# Tuning an antibody Fv against a phosphopantetheine attachment site

Target, a phosphopantetheine attachment site from Pseudonocardiaceae, possibly one domain of a larger protein: MPLQELEVSRIWADVIGIPEADADTNFFDLGGNSMLLLELINQLNEKLGIDTDVLMLLEHPTVAKLTSHVNSLDA

Starting binder, an antibody Fv made of VH and VL: VH: EVQLVESGGGLVQPGGSLRLSCAASEFDISDYSMSWVRQAPGKGLEWVSVIGEESETEYADSVKGRFTISRDNSKNTLYLQMNSLRAEDTGVYYCARDVLKLFVYWGQGTLVTVSS VL: DIQMTQSPSSLSASVGDRVTITCQASQDISNNLNWYQQKPGKAPKLLIFDASILFTGVPSRFSASGSGTDFTFTISSLQPEDIATYYCHQNYDYPWTFGQGTRLEIK

Computed backbone of the complex, before any changes:
Amino acid sequence: MPLQELEVSRIWADVIGIPEADADTNFFDLGGNSMLLLELINQLNEKLGIDTDVLMLLEHPTVAKLTSHVNSLDA
Amino acid sequence: EVQLVESGGGLVQPGGSLRLSCAASEFDISDYSMSWVRQAPGKGLEWVSVIGEESETEYADSVKGRFTISRDNSKNTLYLQMNSLRAEDTGVYYCARDVLKLFVYWGQGTLVTVSS
Amino acid sequence: DIQMTQSPSSLSASVGDRVTITCQASQDISNNLNWYQQKPGKAPKLLIFDASILFTGVPSRFSASGSGTDFTFTISSLQPEDIATYYCHQNYDYPWTFGQGTRLEIK
């Protein structure tokens, strides 16, 4: 099933510690940092069963971009 | 895959000029900061210049006023115009795509030799 | 400008050894310190960013730590493919600068 932006956004917001993660705002602009990036990767992979890594997050650093990219990988 | 291919290196006399090109594929160069990094033979790495997503530029002190970074988005190509070349400018010039101020993707390099 | 001083300039070690390289910044750069590996004839490769974070695909024998002005890079058990020159790099403020490099050889 396609990954939903809302699922990704909840994890993003929880990791940063904010009430809501705007889908088009860069992780680092929302208050993220490199240590939180590692936590984000762990949480995304564990809770959503997907396989993200540091490069993928650096290339797709918003909820919308990451969700679209992961969904594009599932044929 | 992301690819960066430098060209335009060669032999030039001191005081001469040279323009380096970096052809990018699999991404739009207008969406990313792009850098030039050079390496003199047997020496370490030296960052030279960056052009940002909004075309803002920065230069190393050693090249400021002599080198100009630019890009042509219609050709997906980064340039480095090098004027008033000096012997200490000799080296391999790499282009790199910056990801959050990190040099993640590099080209193969092009050799510039400044010698009489 | 922020100067980066790397030690040692060259190092010879045996397979399986623990290898440590240090980097000192001329001013506080927080955690804005990155480590690159360059093998002969190749472009550099990012190993570690923000002082301690392993980049994708980098083996776990590589690690790093530090903050402020003093930074350390470690290979826990040296492998033959780790022959390279290692550079620290600061991206705190322009001009971005590299250390002089540490050339690592296998005895």

The site is mostly helical. Target residues F28, S34, M35, L37, L38, V54, L55, L58 and E59 lie in helices, while N26, D53 and P61 lie in loops. In the starting design, CDR-H3 of VH faces target F28, L58 and E59. CDR-L2 and a neighboring framework residue of VL face target S34, L38, D53, V54 and L55. Numbering is sequential along each chain and follows no antibody scheme.

All structures here are computed, as is every verdict on whether a change strengthens, weakens or preserves binding; nothing is measured. Each variant is made from, and compared with, the best design so far, called the template.

## The VH loops

VH L100, in CDR-H3, rests against target F28 and L58. Is binding to the target enhanced by the L100Q variant?

Yes, predicted binding is greatly enhanced. Q100 still lies against target L58 and now also forms a hydrogen bond to its backbone. Glutamine has a short nonpolar stem ending in an amide, so it can pack and make a polar link that leucine's side chain cannot. That combination probably accounts for the gain. L100Q enters the template.

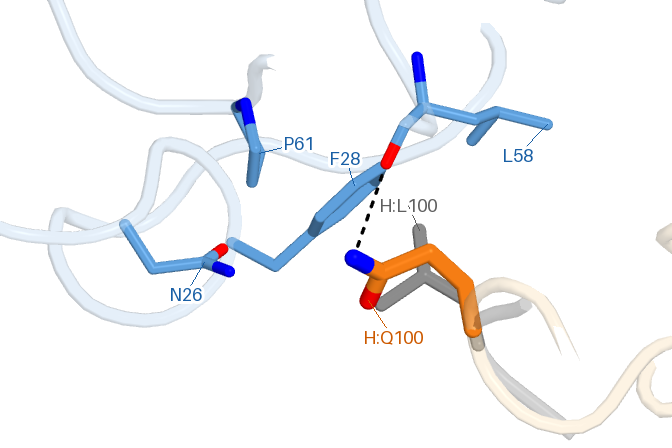
VH L100Q beside target N26, F28, L58 and P61, with the old side chain in gray, the new one in orange and target residues in blue. Here and below, any dashes link polar atoms that lie close in one sampled model; some don't hold up in repeat predictions, and the text doesn't count them.

VH S55, in CDR-H2, makes no lasting contact with the target. What effect does S55G have on the affinity of the binder?

There is no discernible effect on predicted affinity. G55 is also out of contact, so removing the serine side chain appears to take nothing from the interface. The template keeps S55.

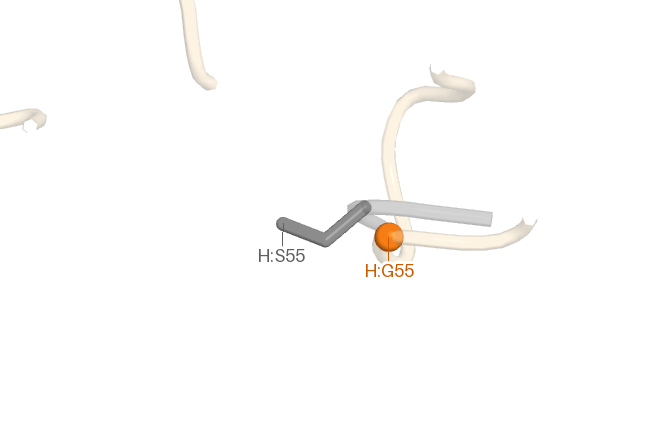
VH S55G, with no target residue near enough to be drawn.

VH V99, in CDR-H3, sits against target L58 and E59. Can V99G be regarded as beneficial for engagement of the target?

No, it is predicted to be highly detrimental. The complex can no longer be modelled with confidence, so there are no new contacts to interpret. Glycine removes the nonpolar group covering target L58 and makes the loop more flexible, and either could contribute. V99 stays.

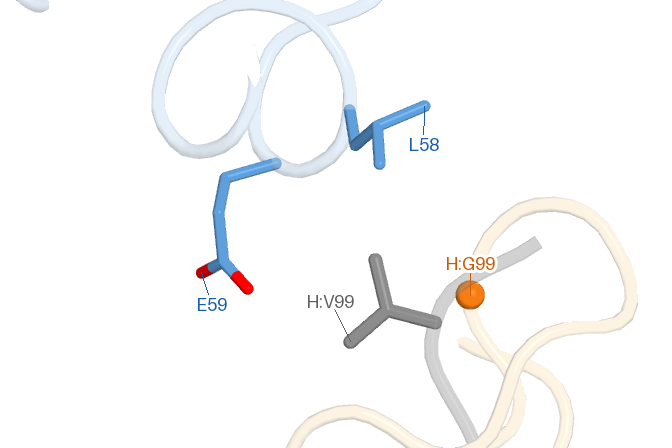
VH V99G with target L58 and E59.

## The VL framework

VL F49, just before CDR-L2, lies against target V54 and L58. Does the F49D variant enhance binding?

No, predicted binding is sharply diminished, and the position of the binder on the target becomes uncertain. A likely reason is that aspartate replaces a broad nonpolar ring with a small charged group. A carboxylate is costly to strip of water, and valine and leucine side chains offer it nothing in return. The template retains F49.

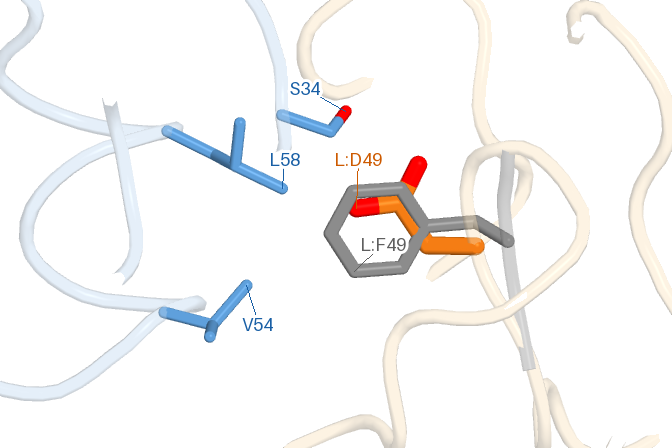
VL F49D with target S34, V54 and L58.

## CDR-H3 beside target L58 and E59

VH Q100 touches target L58 and is hydrogen-bonded to its backbone. How does Q100F affect affinity for the target?

Predicted affinity decreases. F100 spreads across target F28, L58 and P61, but its ring cannot supply the backbone hydrogen bond. Both leucine and phenylalanine fare worse than glutamine here, which suggests that this polar link is worth more than additional nonpolar surface. Q100 is kept.

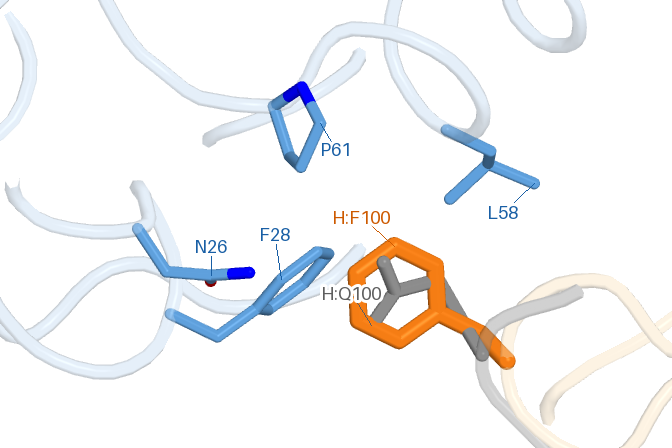
VH Q100F with target N26, F28, L58 and P61.

VH R97, in CDR-H3, forms a salt bridge with target E59. Can R97N be considered beneficial for engagement?

No, the prediction is that it is detrimental. N97 has no stable contact with the target, and VH Q100 loses its hydrogen bond to the backbone of target L58. VL T56 gains one to the backbone of target V54, but this does not make up the difference. Asparagine is probably too short, as well as lacking the charge, to stand in for arginine. R97 remains.

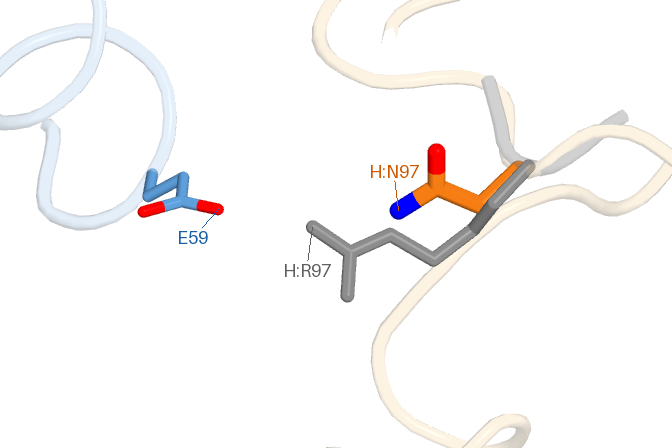
VH R97N with target E59.

VH V99 contacts target L58 and E59, while VH Y105, also in CDR-H3, leans on target E59 and hydrogen-bonds to it. Is binding enhanced by the V99Y+Y105K variant?

No, it is predicted to be greatly diminished, and no reliable arrangement of the complex emerges. Tyrosine may be too bulky for the space valine occupies. Lysine could in principle pair with glutamate, but it gives up the ring that lies against target E59. Because the changes come together, the loss cannot be assigned to either one, and neither is carried forward.

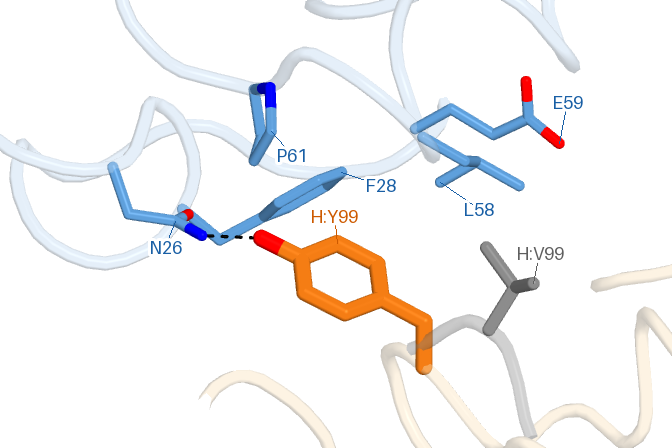
VH V99Y, from the V99Y+Y105K variant, with target N26, F28, L58, E59 and P61.

VH R97 still supplies its salt bridge to target E59. What does R97H do to affinity?

Affinity is computed to decrease. H97 fails to hold any contact with the target. Histidine is shorter than arginine and mostly uncharged at neutral pH, so, as with asparagine, the likely shortfall is in reach and positive charge. The template again keeps R97.

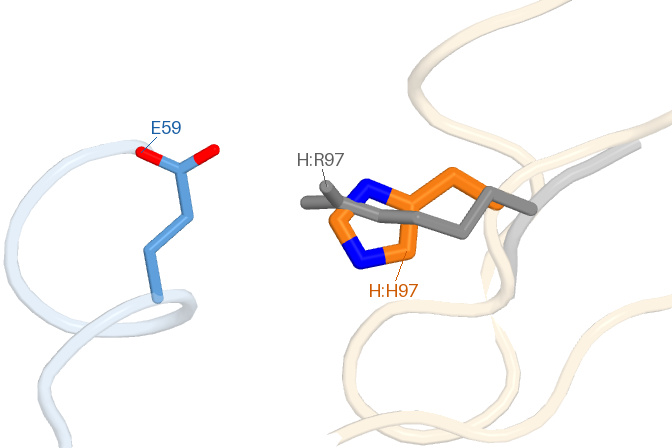
VH R97H with target E59.

## CDR-L2 and its surroundings

VH F103, in CDR-H3, has no consistent contact with the target, whereas VL F55, in CDR-L2, nestles against target V54, L55 and L58. Can VH F103L+VL F55M be regarded as beneficial for engagement?

Yes, the pair is predicted to be beneficial. VH L103 remains out of contact, and VL M55 touches target L55 and L58 but not V54. Next door, VL T56 gains hydrogen bonds to target D53 and to the backbone of target V54. Flexible methionine may let CDR-L2 settle more closely, or the smaller residue at VH 103 may adjust the packing within the Fv. Neither change is tested alone, so the credit belongs to the pair, and both join the template.

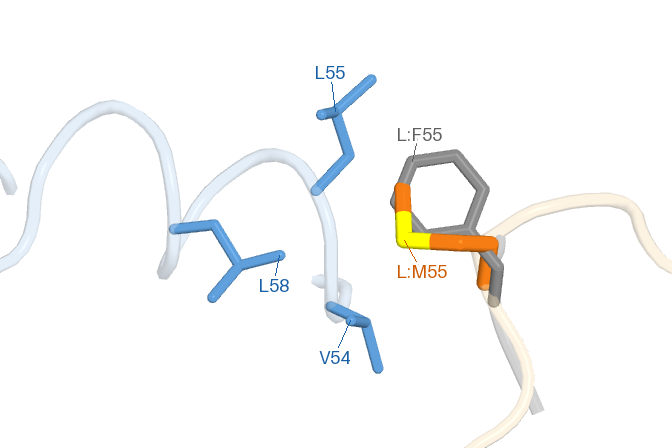
VL F55M, from the VH F103L+VL F55M variant, with target V54, L55 and L58.

VL T56, in CDR-L2, rests on target D53 and forms hydrogen bonds with it and with the backbone of target V54 and L55. Is binding to the target enhanced by T56A?

No, modelled binding is diminished. A56 still touches target D53, but the hydrogen bonds are gone, and VL M55 loses contact with target L58. Alanine has no hydroxyl, which suggests that threonine's polar group secures this part of the loop and helps seat its neighbor. T56 is retained.

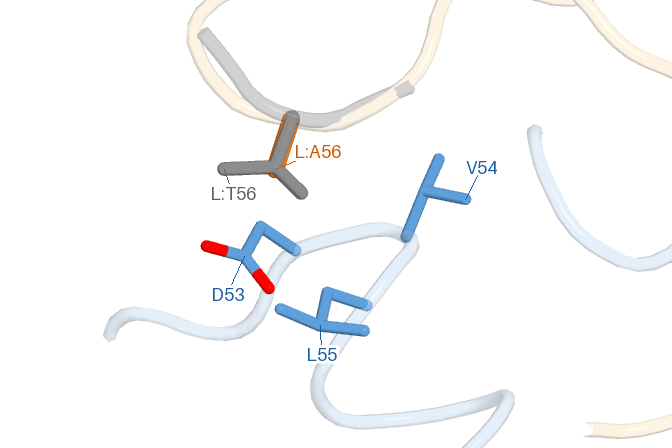
VL T56A with target D53, V54 and L55.

VL D50, in CDR-L2, sits against target S34 and hydrogen-bonds to it. What is the effect of D50R on affinity?

Predicted affinity falls steeply. R50 leaves target S34 and lies against target F28 instead. Other contacts shift too: VL I53 moves from target L38 to L37, VH L102 comes to rest on target L58, and VH Q100 loses its hydrogen bond to that residue's backbone. The long, positive side chain seems to displace the binder from the fit that the short aspartate allows. D50 stays.

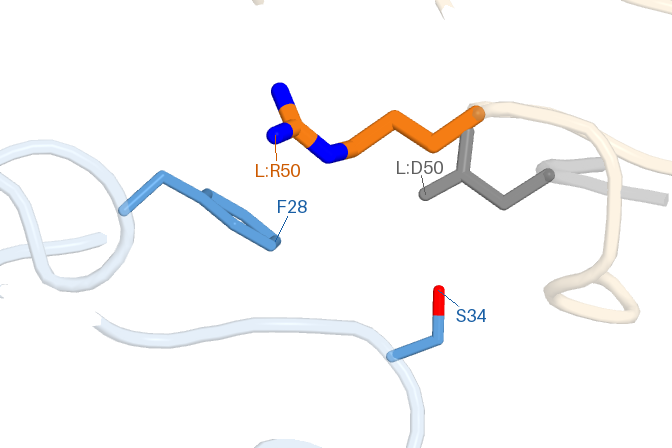
VL D50R with target F28 and S34.

## Along the CDR-H3 loop

VH D98 lies between R97 and V99 but makes no sustained contact with the target. Can D98L be regarded as beneficial for engagement?

Yes, it is predicted to be beneficial. L98 makes no sustained contact either, so the contacts do not explain the gain. Leucine might support the shape of the loop, or losing a negative charge might ease the approach to an acidic target, but both ideas are conjecture. D98L is added to the template.

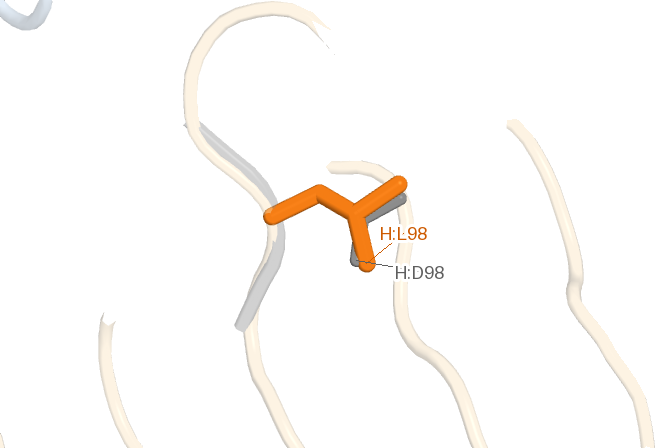
VH D98L, with no target residue within drawing range.

In this template, VH Q100 lies against target F28 and L58 and hydrogen-bonds to the L58 backbone. Does the Q100P variant enhance binding?

No, binding is expected to be diminished. P100 holds no contact with the target. Proline lacks glutamine's reach and its amide, and it also constrains the loop backbone. Like leucine and phenylalanine, it cannot make the side-chain hydrogen bond, which supports the view that the amide is what this position rewards. Q100 remains.

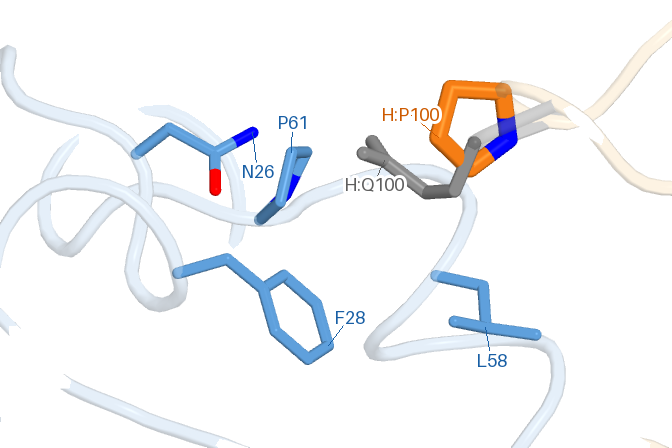
VH Q100P with target N26, F28, L58 and P61.

VH Y105 both leans on target E59 and forms a hydrogen bond with it. How does Y105L affect affinity for the target?

Computed affinity decreases greatly. L105 is out of contact, and the hydrogen bond from VH Q100 to the backbone of target L58 disappears as well. Tyrosine probably suits this spot because its ring covers the glutamate's stem while its hydroxyl can reach the carboxylate. Leucine is shorter and has no polar group. The earlier variant containing Y105K is consistent with this reading, though it also altered V99. Y105 is kept.

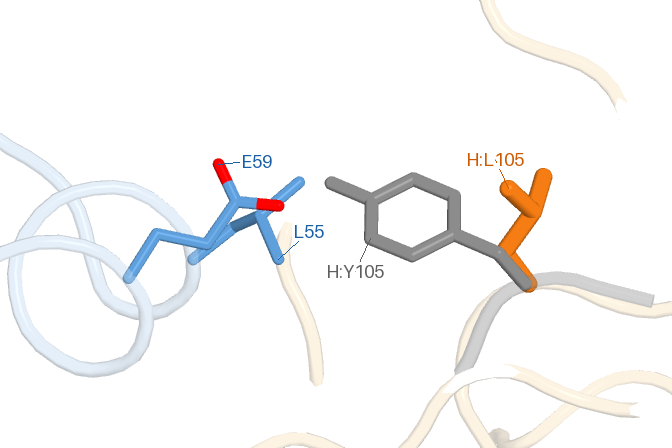
VH Y105L with target L55 and E59.

VH L102, in CDR-H3, only grazes target L58. Can L102T be considered beneficial for engagement?

No, it is predicted to be strongly detrimental. T102 has no regular contact with the target, and VL I53 takes over from VL F49 in touching target V54. So faint an original contact hardly explains so large a loss. The shift in VL hints that leucine helps position the surrounding residues in a way that the smaller, more polar threonine cannot. L102 stays.

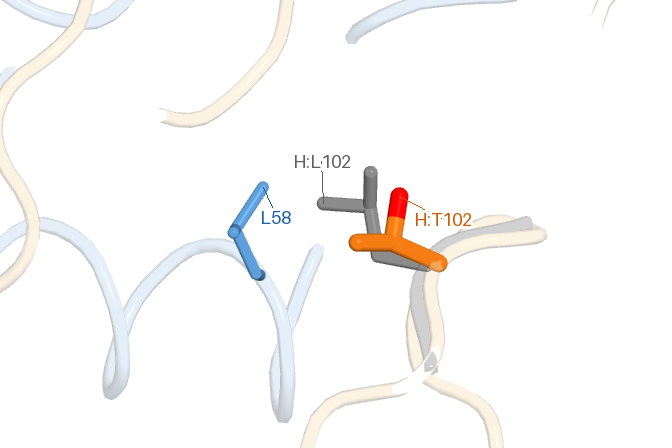
VH L102T with target L58.

## The resulting Fv

The best design overall carries VH D98L+L100Q+F103L and VL F55M. It is predicted to bind far better than the starting design, and its interface is modelled with confidence.

Final binder: VH: EVQLVESGGGLVQPGGSLRLSCAASEFDISDYSMSWVRQAPGKGLEWVSVIGEESETEYADSVKGRFTISRDNSKNTLYLQMNSLRAEDTGVYYCARLVQKLLVYWGQGTLVTVSS VL: DIQMTQSPSSLSASVGDRVTITCQASQDISNNLNWYQQKPGKAPKLLIFDASILMTGVPSRFSASGSGTDFTFTISSLQPEDIATYYCHQNYDYPWTFGQGTRLEIK

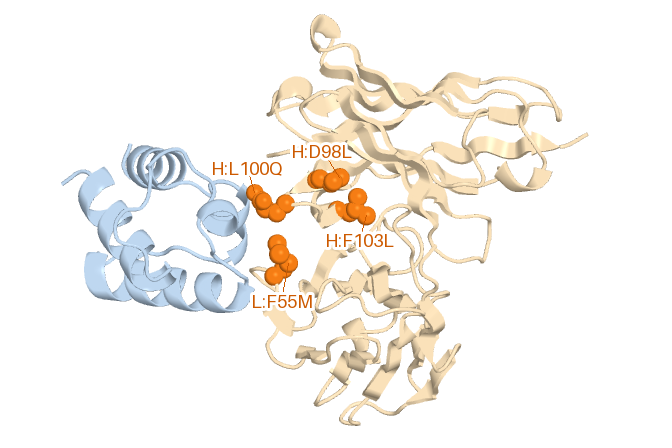
The whole final complex, with the target in pale blue, the binder in pale orange and the side chains that differ from the start as orange spheres.

## What the target asks of a binder

The predictions favor a nonpolar cover over target V54, L55 and L58, held in place by well-positioned polar groups. The cover comes from a compact valine at VH 99, an aromatic ring at VL 49 and methionine at VL 55, the last supported only together with leucine at VH 103. VL I53 extends the packing to target S34 and L38, although no variant tests it.

Among the polar positions, target E59 is best served by the long, positive arginine at VH 97 and the ring and hydroxyl of tyrosine at VH 105. The backbone of target L58 calls for the glutamine amide at VH 100. Target S34 pairs with a short aspartate at VL 50, and target D53 and the adjoining backbone with threonine at VL 56. Leucine is also favored at VH 98 and 102 despite little or no direct contact, while serine and glycine fare alike at VH 55.

The predictions argue against aspartate in the nonpolar patch at VL 49, arginine at VL 50, glycine at VH 99 and threonine at VH 102. They also disfavor shorter, neutral replacements for VH R97, and trading the hydrogen-bonding side chains at VH 100, VH 105 or VL 56 for nonpolar ones, even where the replacement touches more of the target.